# Fitting a nanobody to the strands of a cupin domain

The surface this nanobody covers on its target, a cupin type-2 domain-containing protein, is made mostly of β-strands. One strand offers its backbone for pairing, and beside it lies a broad hydrophobic patch bordered by histidines and charged loop residues. Every structure and change in binding described here comes from computational prediction, with nothing measured at the bench.

Target sequence: MDKGFSKDLSELMQFPTEGIFSTVLAKDEGYNYTLMCLAAGTNIDEHTSTKTGVVQVLKGKGIFRLFDKDIEMKEGTFIFMPANAPHSLHADEDLAILLCLTK

Starting nanobody: EVQLVESGGGLVQPGGSLRLSCAASGRTLSTDAMAWYRQAPGKGRELVAGIISEVYLLYADSVKGRFTISRDNAKNTLYLQMNSLRPEDTAVYYCAAAAPGKYPGWGLDESDYDYWGQGTLVTVSS

The two are predicted to dock like this:
Amino acid sequence: MDKGFSKDLSELMQFPTEGIFSTVLAKDEGYNYTLMCLAAGTNIDEHTSTKTGVVQVLKGKGIFRLFDKDIEMKEGTFIFMPANAPHSLHADEDLAILLCLTK
Amino acid sequence: EVQLVESGGGLVQPGGSLRLSCAASGRTLSTDAMAWYRQAPGKGRELVAGIISEVYLLYADSVKGRFTISRDNAKNTLYLQMNSLRPEDTAVYYCAAAAPGKYPGWGLDESDYDYWGQGTLVTVSS
Repeated sequence: MDKGFSKDLSELMQFPTEGIFSTVLAKDEGYNYTLMCLAAGTNIDEHTSTKTGVVQVLKGKGIFRLFDKDIEMKEGTFIFMPANAPHSLHADEDLAILLCLTK
Repeated sequence: EVQLVESGGGLVQPGGSLRLSCAASGRTLSTDAMAWYRQAPGKGRELVAGIISEVYLLYADSVKGRFTISRDNAKNTLYLQMNSLRPEDTAVYYCAAAAPGKYPGWGLDESDYDYWGQGTLVTVSS
């Protein structure tokens, strides 16, 4: 039986000088929960995922594009993206998100 | 066609180090997403570390700070430096690469990787 665990994500945050540093926190057949730390100025280009996704902003600021809509990312922003939705993001400052992908 | 061949596995004591290599052939993979996966006995295959792009590195939490992924573009070779090894790191380690020109997005699904090596066994045991 999996007993679960807890982690303080603020203590796990680690920002590279440039680019993205990601840590997979928990994964199984149906889900993937990943902490992503993007240095200021970093982009993730437009793409899709076959999984449904949640992006929860933990720290920082940026712009998340979902289909044709730009969404301001700031601490507390919650974004739900359906499977196969085109999306991209840009970090305006060091940006930490919790990414949750589910089938 | 891309072929991936892992090497560097072996038997090592807890606390030891190993460096895995993955030689790619068939074409240059300097810009393609590549990753290391592992499969322990009786378990599913899990992501260990990835170079998703020149600026996007990915690690499983269980190896963060102990393992380092890197790529030598001149040698067309992916590496995994494994330090402070523990018995739970015992597994067959696989090298994986996305198809040429494929944008892998988040790089988190096995389906993002189209080419796989045969695996190399790492055993951490006293």

Residues are numbered sequentially along each chain, not by an antibody scheme. In the starting design, our first reference, CDR2 residues Val55, Leu57 and Tyr59 and framework Asp61 pair backbone to backbone with target Ile20, Ser22 and Val24. From CDR3, Trp106 rests on the hydrophobic patch, while Asp109 forms a salt bridge with target Lys51.

## 1. Leu58Tyr

With Leu58Tyr in CDR2, the nanobody is predicted to bind more weakly. The leucine lies against target Ser22 and Val24, whereas the tyrosine variant cannot be placed reliably on the target. The ring may be too bulky to sit beside the paired strands.

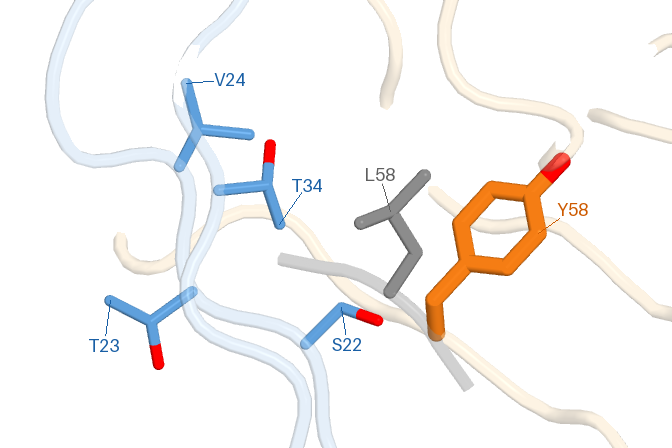
Leu58Tyr near target Ser22, Val24 and Thr34, with the old side chain gray, the new one orange and target residues blue. In every panel, a dashed line is a polar contact in that particular model; the description keeps to bonds found in a majority of the models.

## 2. Tyr56Val

Tyr56Val, also in CDR2, is disfavored by the calculation. The tyrosine spans target Ile20 and Met36, and with valine no dependable binding mode emerges. A short side chain probably cannot cover both hydrophobic partners.

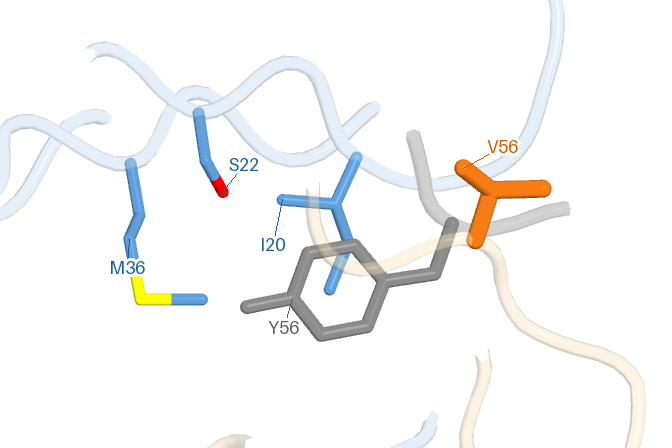
Tyr56Val beside target Ile20, Ser22 and Met36.

## 3. Leu108Tyr

Predicted binding is weaker with Leu108Tyr in CDR3. Leucine meets target Asn32 and Thr34 on the face of a strand. The variant's placement is uncertain, so crowding by the larger ring is only an inference.

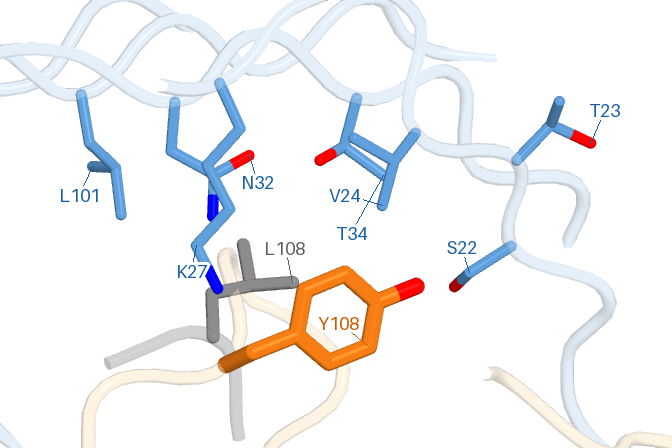
Leu108Tyr among target Val24, Lys27, Asn32, Thr34 and Leu101.

## 4. Tyr56Trp and Leu108Ile

The variant combining Tyr56Trp and Leu108Ile is predicted to bind far more tightly and becomes the reference. Trp56 keeps the contacts with target Ile20 and Met36 and adds a hydrogen bond to Ser22, as suits a broad ring carrying an NH donor. Ile108 stays against target Asn32 but trades Thr34 for the more hydrophobic Leu101. Binder Leu57 also picks up target Phe21. Because the mutations arrive together, neither can take the credit alone.

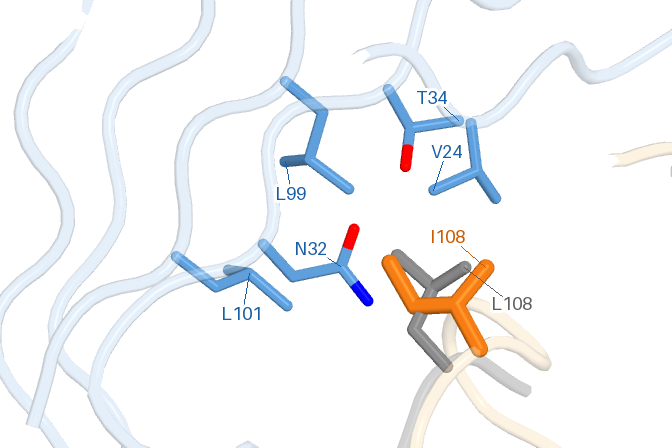
Leu108Ile with target Val24, Asn32, Thr34, Leu99 and Leu101.

## 5. Trp106Leu

The calculation strongly disfavors Trp106Leu. In the reference, this CDR3 tryptophan touches target Met36, Ile44, Met81, Leu89, Leu99 and Leu101, and both contacts and hydrogen-bonds to His47 and His87. Leucine retains Met36, Ile44, His87 and Leu99 and reaches Phe64, but gives up the rest, including both hydrogen bonds.

Binder Leu57 and Ile108 also lose their packing, and a new salt bridge from Asp109 to target Lys27 does not compensate. The site seems to need the indole's size and polarity as well as its hydrophobicity.

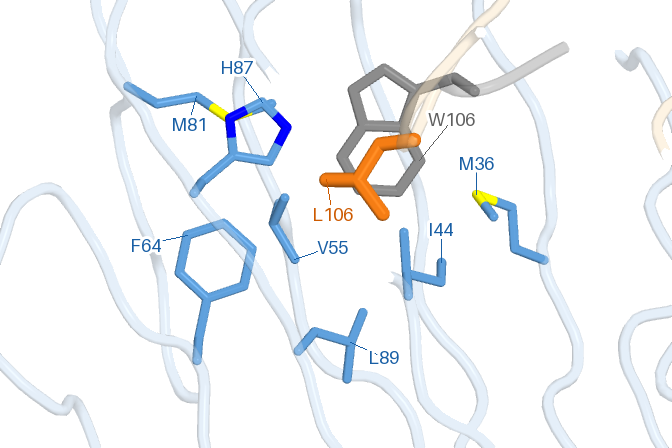
Trp106Leu amid target Met36, Ile44, Phe64, Met81, His87 and Leu89.

## 6. Leu58Tyr

Leu58Tyr, now alongside Trp56 and Ile108, gives much weaker predicted binding. Again a leucine resting on target Ser22 and Val24 is replaced, and again the complex is poorly defined. Seeing this in two backgrounds suggests that tyrosine is a poor fit for the position itself.

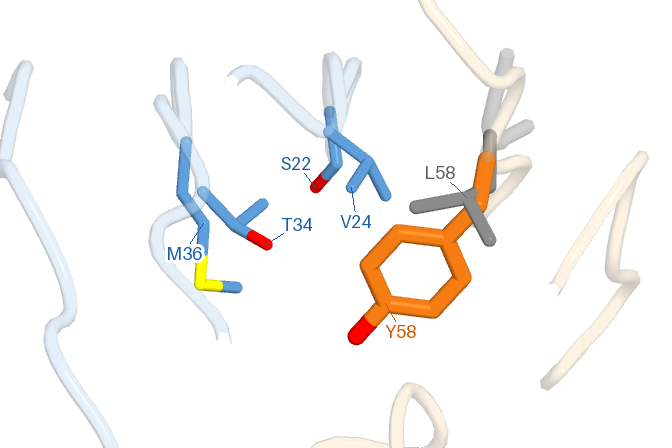
Leu58Tyr next to target Ser22, Val24, Thr34 and Met36.

## 7. Asp109Ile

Asp109Ile in CDR3 is predicted to bind far more weakly. Isoleucine cannot make the aspartate's salt bridge to target Lys51, and the variant finds no convincing position on the target. Replacing a complementary charge with a hydrocarbon is the likely cost.

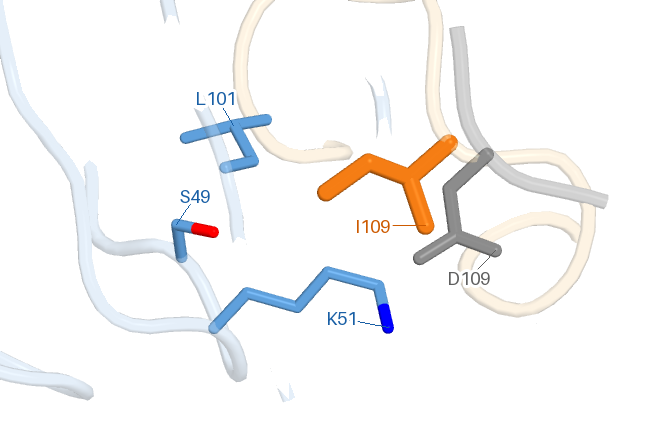
Asp109Ile near target Ser49, Lys51 and Leu101.

## 8. Tyr59Gln and Trp106Thr

Together, Tyr59Gln and Trp106Thr weaken predicted binding. In CDR2, Gln59 preserves the backbone hydrogen bonds to target Ser22 and Val24 and adds a contact with Phe21. In CDR3, Thr106 keeps only target Leu101 of the tryptophan's many partners.

Elsewhere, binder Tyr103 lets go of target Asp45, and Lys64 loses its hydrogen bond to target Thr23, although Lys64 and Ile108 gain contacts with target Leu12 and Val24, respectively. The uncovered hydrophobic patch is the likelier cause, but this pair does not separate the two effects.

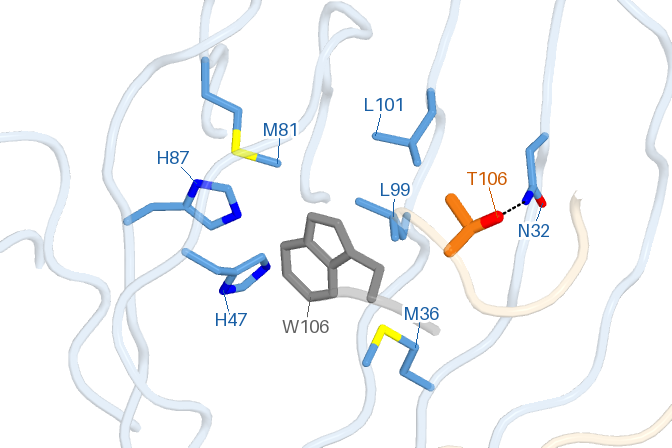
Trp106Thr with target Met36, His47, Met81, His87, Leu99 and Leu101.

## 9. Leu57Glu

Leu57Glu in CDR2 is heavily disfavored by the calculation. Leu57 bonds through its backbone to target Ile20 and Ser22 and lays its side chain on Phe21. The variant yields no trustworthy complex, but a carboxylate is plausibly a poor neighbor for that phenyl ring.

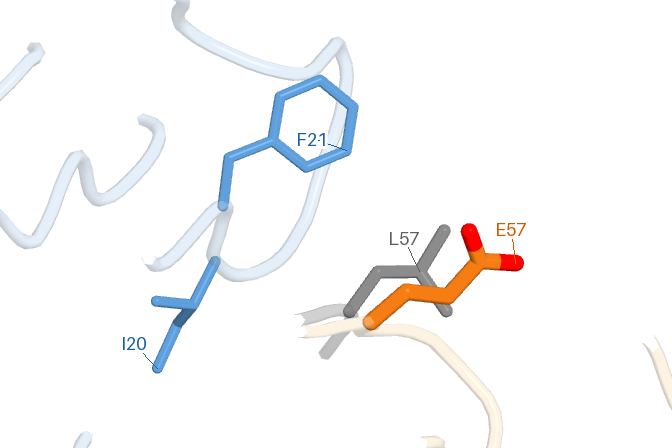
Leu57Glu, laid onto the earlier design's pose, beside target Ile20 and Phe21.

## 10. Trp56Ile

Predicted binding falls sharply with Trp56Ile. Isoleucine holds target Ile20 but loses Met36 and the hydrogen bond to Ser22. Its CDR2 neighbors loosen too: Val55 no longer rests against target Glu18 and Gly19, and Leu57 leaves Phe21. Binder Trp106 gains target Phe64 and Ile97 without making up the difference. Taken with Tyr56Val, this argues for a large aromatic side chain here.

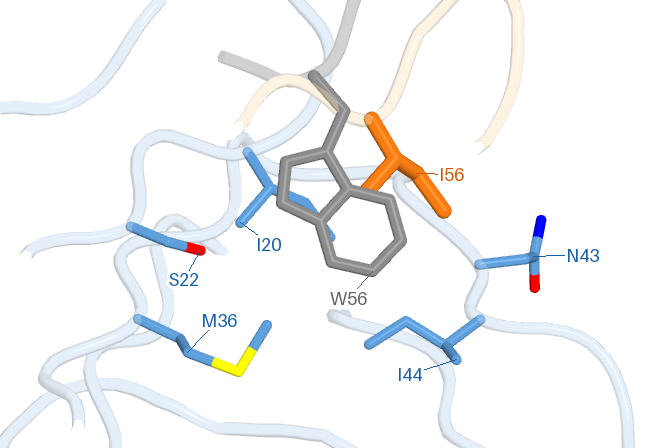
Trp56Ile among target Ile20, Ser22, Met36 and Ile44.

## 11. Leu57Trp and Leu58Arg

A variant carrying both Leu57Trp and Leu58Arg is predicted to bind much more weakly. The reference leucines cover target Phe21 on one side of the paired strand and Ser22 and Val24 on the other. With no reliable structure for the variant, the contacts cannot tell us whether bulk at 57, a long charged group at 58, or both are responsible.

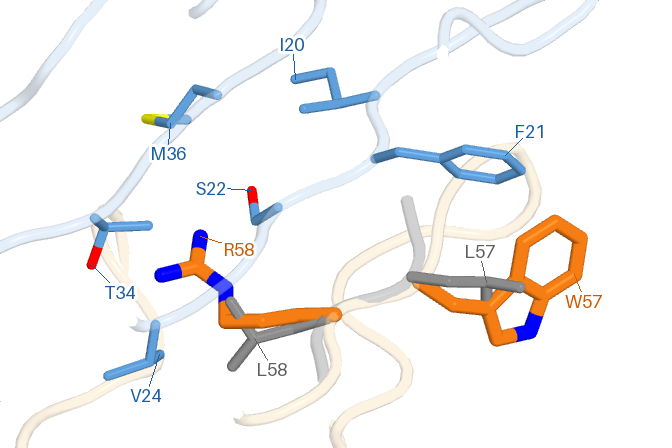
Leu57Trp and Leu58Arg, superimposed on the earlier design's pose, with target Ile20, Phe21, Ser22 and Val24.

## 12. Leu57Asn

The calculation disfavors Leu57Asn. Asparagine maintains the backbone hydrogen bonds to target Ile20 and Ser22 but drops the contact with Phe21, and binder Tyr103 loses its hydrogen bond to the backbone of target Asp45. Since the strand pairing survives, the leucine's nonpolar side chain appears to matter in its own right.

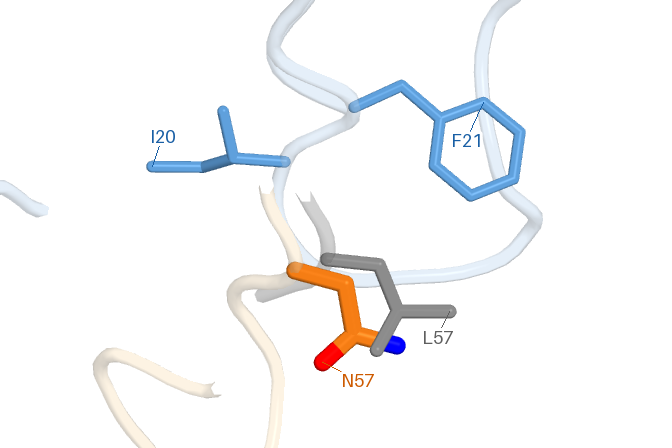
Leu57Asn alongside target Ile20 and Phe21.

## 13. Leu57Asp and Asp109Gln

With Leu57Asp and Asp109Gln, predicted binding is far weaker. One mutation puts a charge where leucine meets target Phe21, and the other removes the charge that pairs with target Lys51. The resulting complex is too uncertain to read, and the earlier single mutations at these positions suggest that either could contribute.

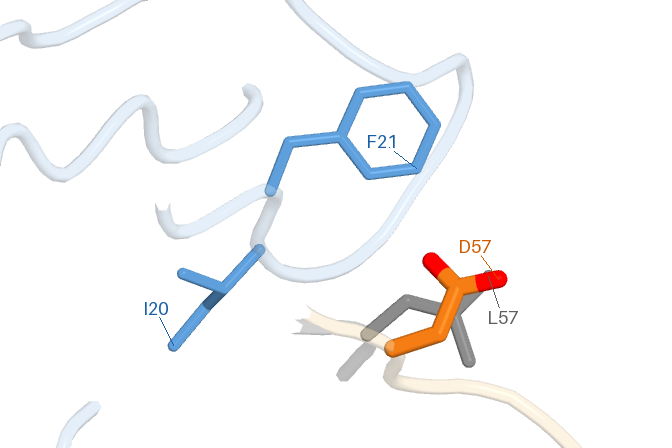
Leu57Asp, overlaid on the earlier design's pose, near target Ile20 and Phe21.

## 14. Leu58Ile

Leu58Ile is favored by the calculation and joins Trp56 and Ile108 in the reference. Isoleucine keeps target Ser22 and gives up Val24, so the contacts alone do not explain the gain. One possibility is that a β-branched residue, which prefers an extended backbone, steadies the CDR2 strand.

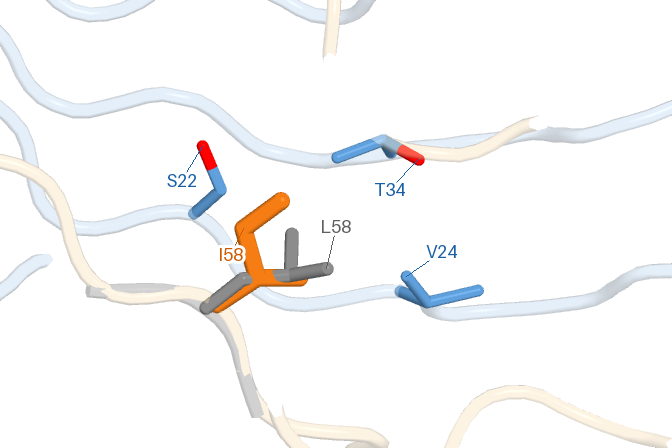
Leu58Ile beside target Ser22, Val24 and Thr34.

## 15. Ile108Val

Ile108Val strengthens predicted binding and is carried into the reference. Valine remains against target Asn32 but no longer reaches Leu101, and no new contact accounts for the improvement. A smaller side chain may let CDR3 settle more comfortably, which would also fit the result with tyrosine here.

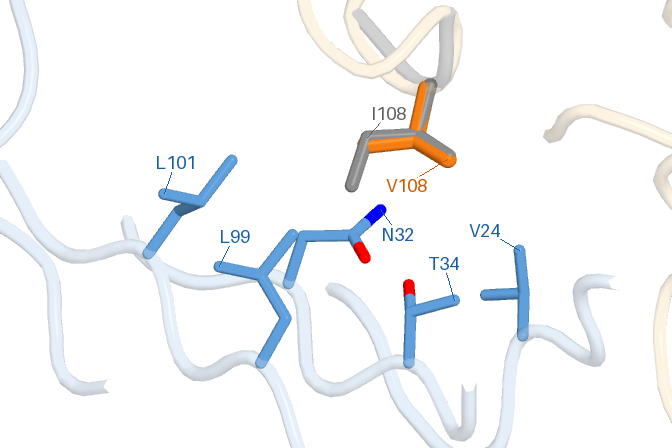
Ile108Val with target Val24, Asn32, Thr34, Leu99 and Leu101.

## 16. Ile58Met

Ile58Met is predicted to bind more weakly, so isoleucine stays. Methionine touches target Ser22 and restores the contact with Val24, showing that an extra contact need not help. Its flexibility and lack of β-branching may outweigh the longer reach.

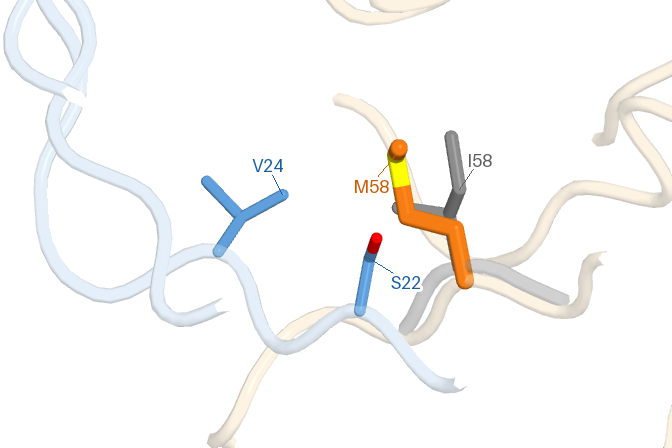
Ile58Met next to target Ser22 and Val24.

## The resulting design

The best design overall carries Tyr56Trp, Leu58Ile and Leu108Val. It is predicted to bind far more tightly than the starting nanobody, and its interface is modelled with confidence.

Final sequence: EVQLVESGGGLVQPGGSLRLSCAASGRTLSTDAMAWYRQAPGKGRELVAGIISEVWLIYADSVKGRFTISRDNAKNTLYLQMNSLRPEDTAVYYCAAAAPGKYPGWGVDESDYDYWGQGTLVTVSS

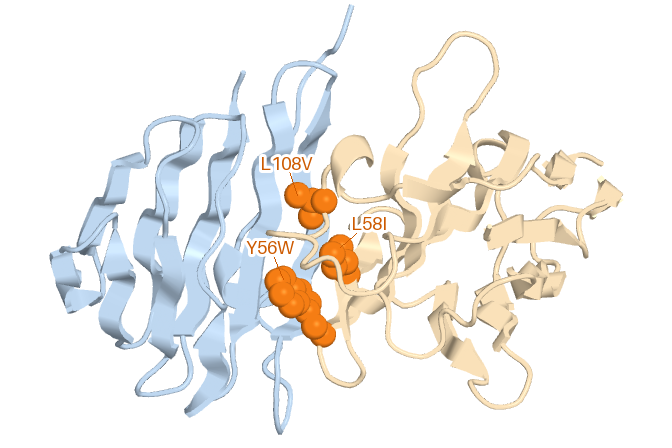
The whole final complex, with the target pale blue, the binder pale orange and the side chains that differ from the start as orange spheres.

## What this target wants from a binder

The predictions favor a CDR2 strand paired with the target's backbone from Ile20 to Val24. Along it, they prefer a large aromatic at binder position 56, with tryptophan in the best design, leucine at 57 against target Phe21, and a compact, β-branched isoleucine at 58. Framework Asp61 and Lys64 extend the interface to target Lys7, Leu12 and Thr23, though no variant tests them.

In CDR3, the calculations favor tryptophan at 106 to cover the hydrophobic patch and hydrogen-bond to target His47, a small valine at 108 beside target Asn32, and aspartate at 109 opposite target Lys51. They argue against shrinking the aromatics at 56 and 106, placing polar or charged groups at 57, using tyrosine or methionine at 58 or tyrosine at 108, and removing the charge at 109.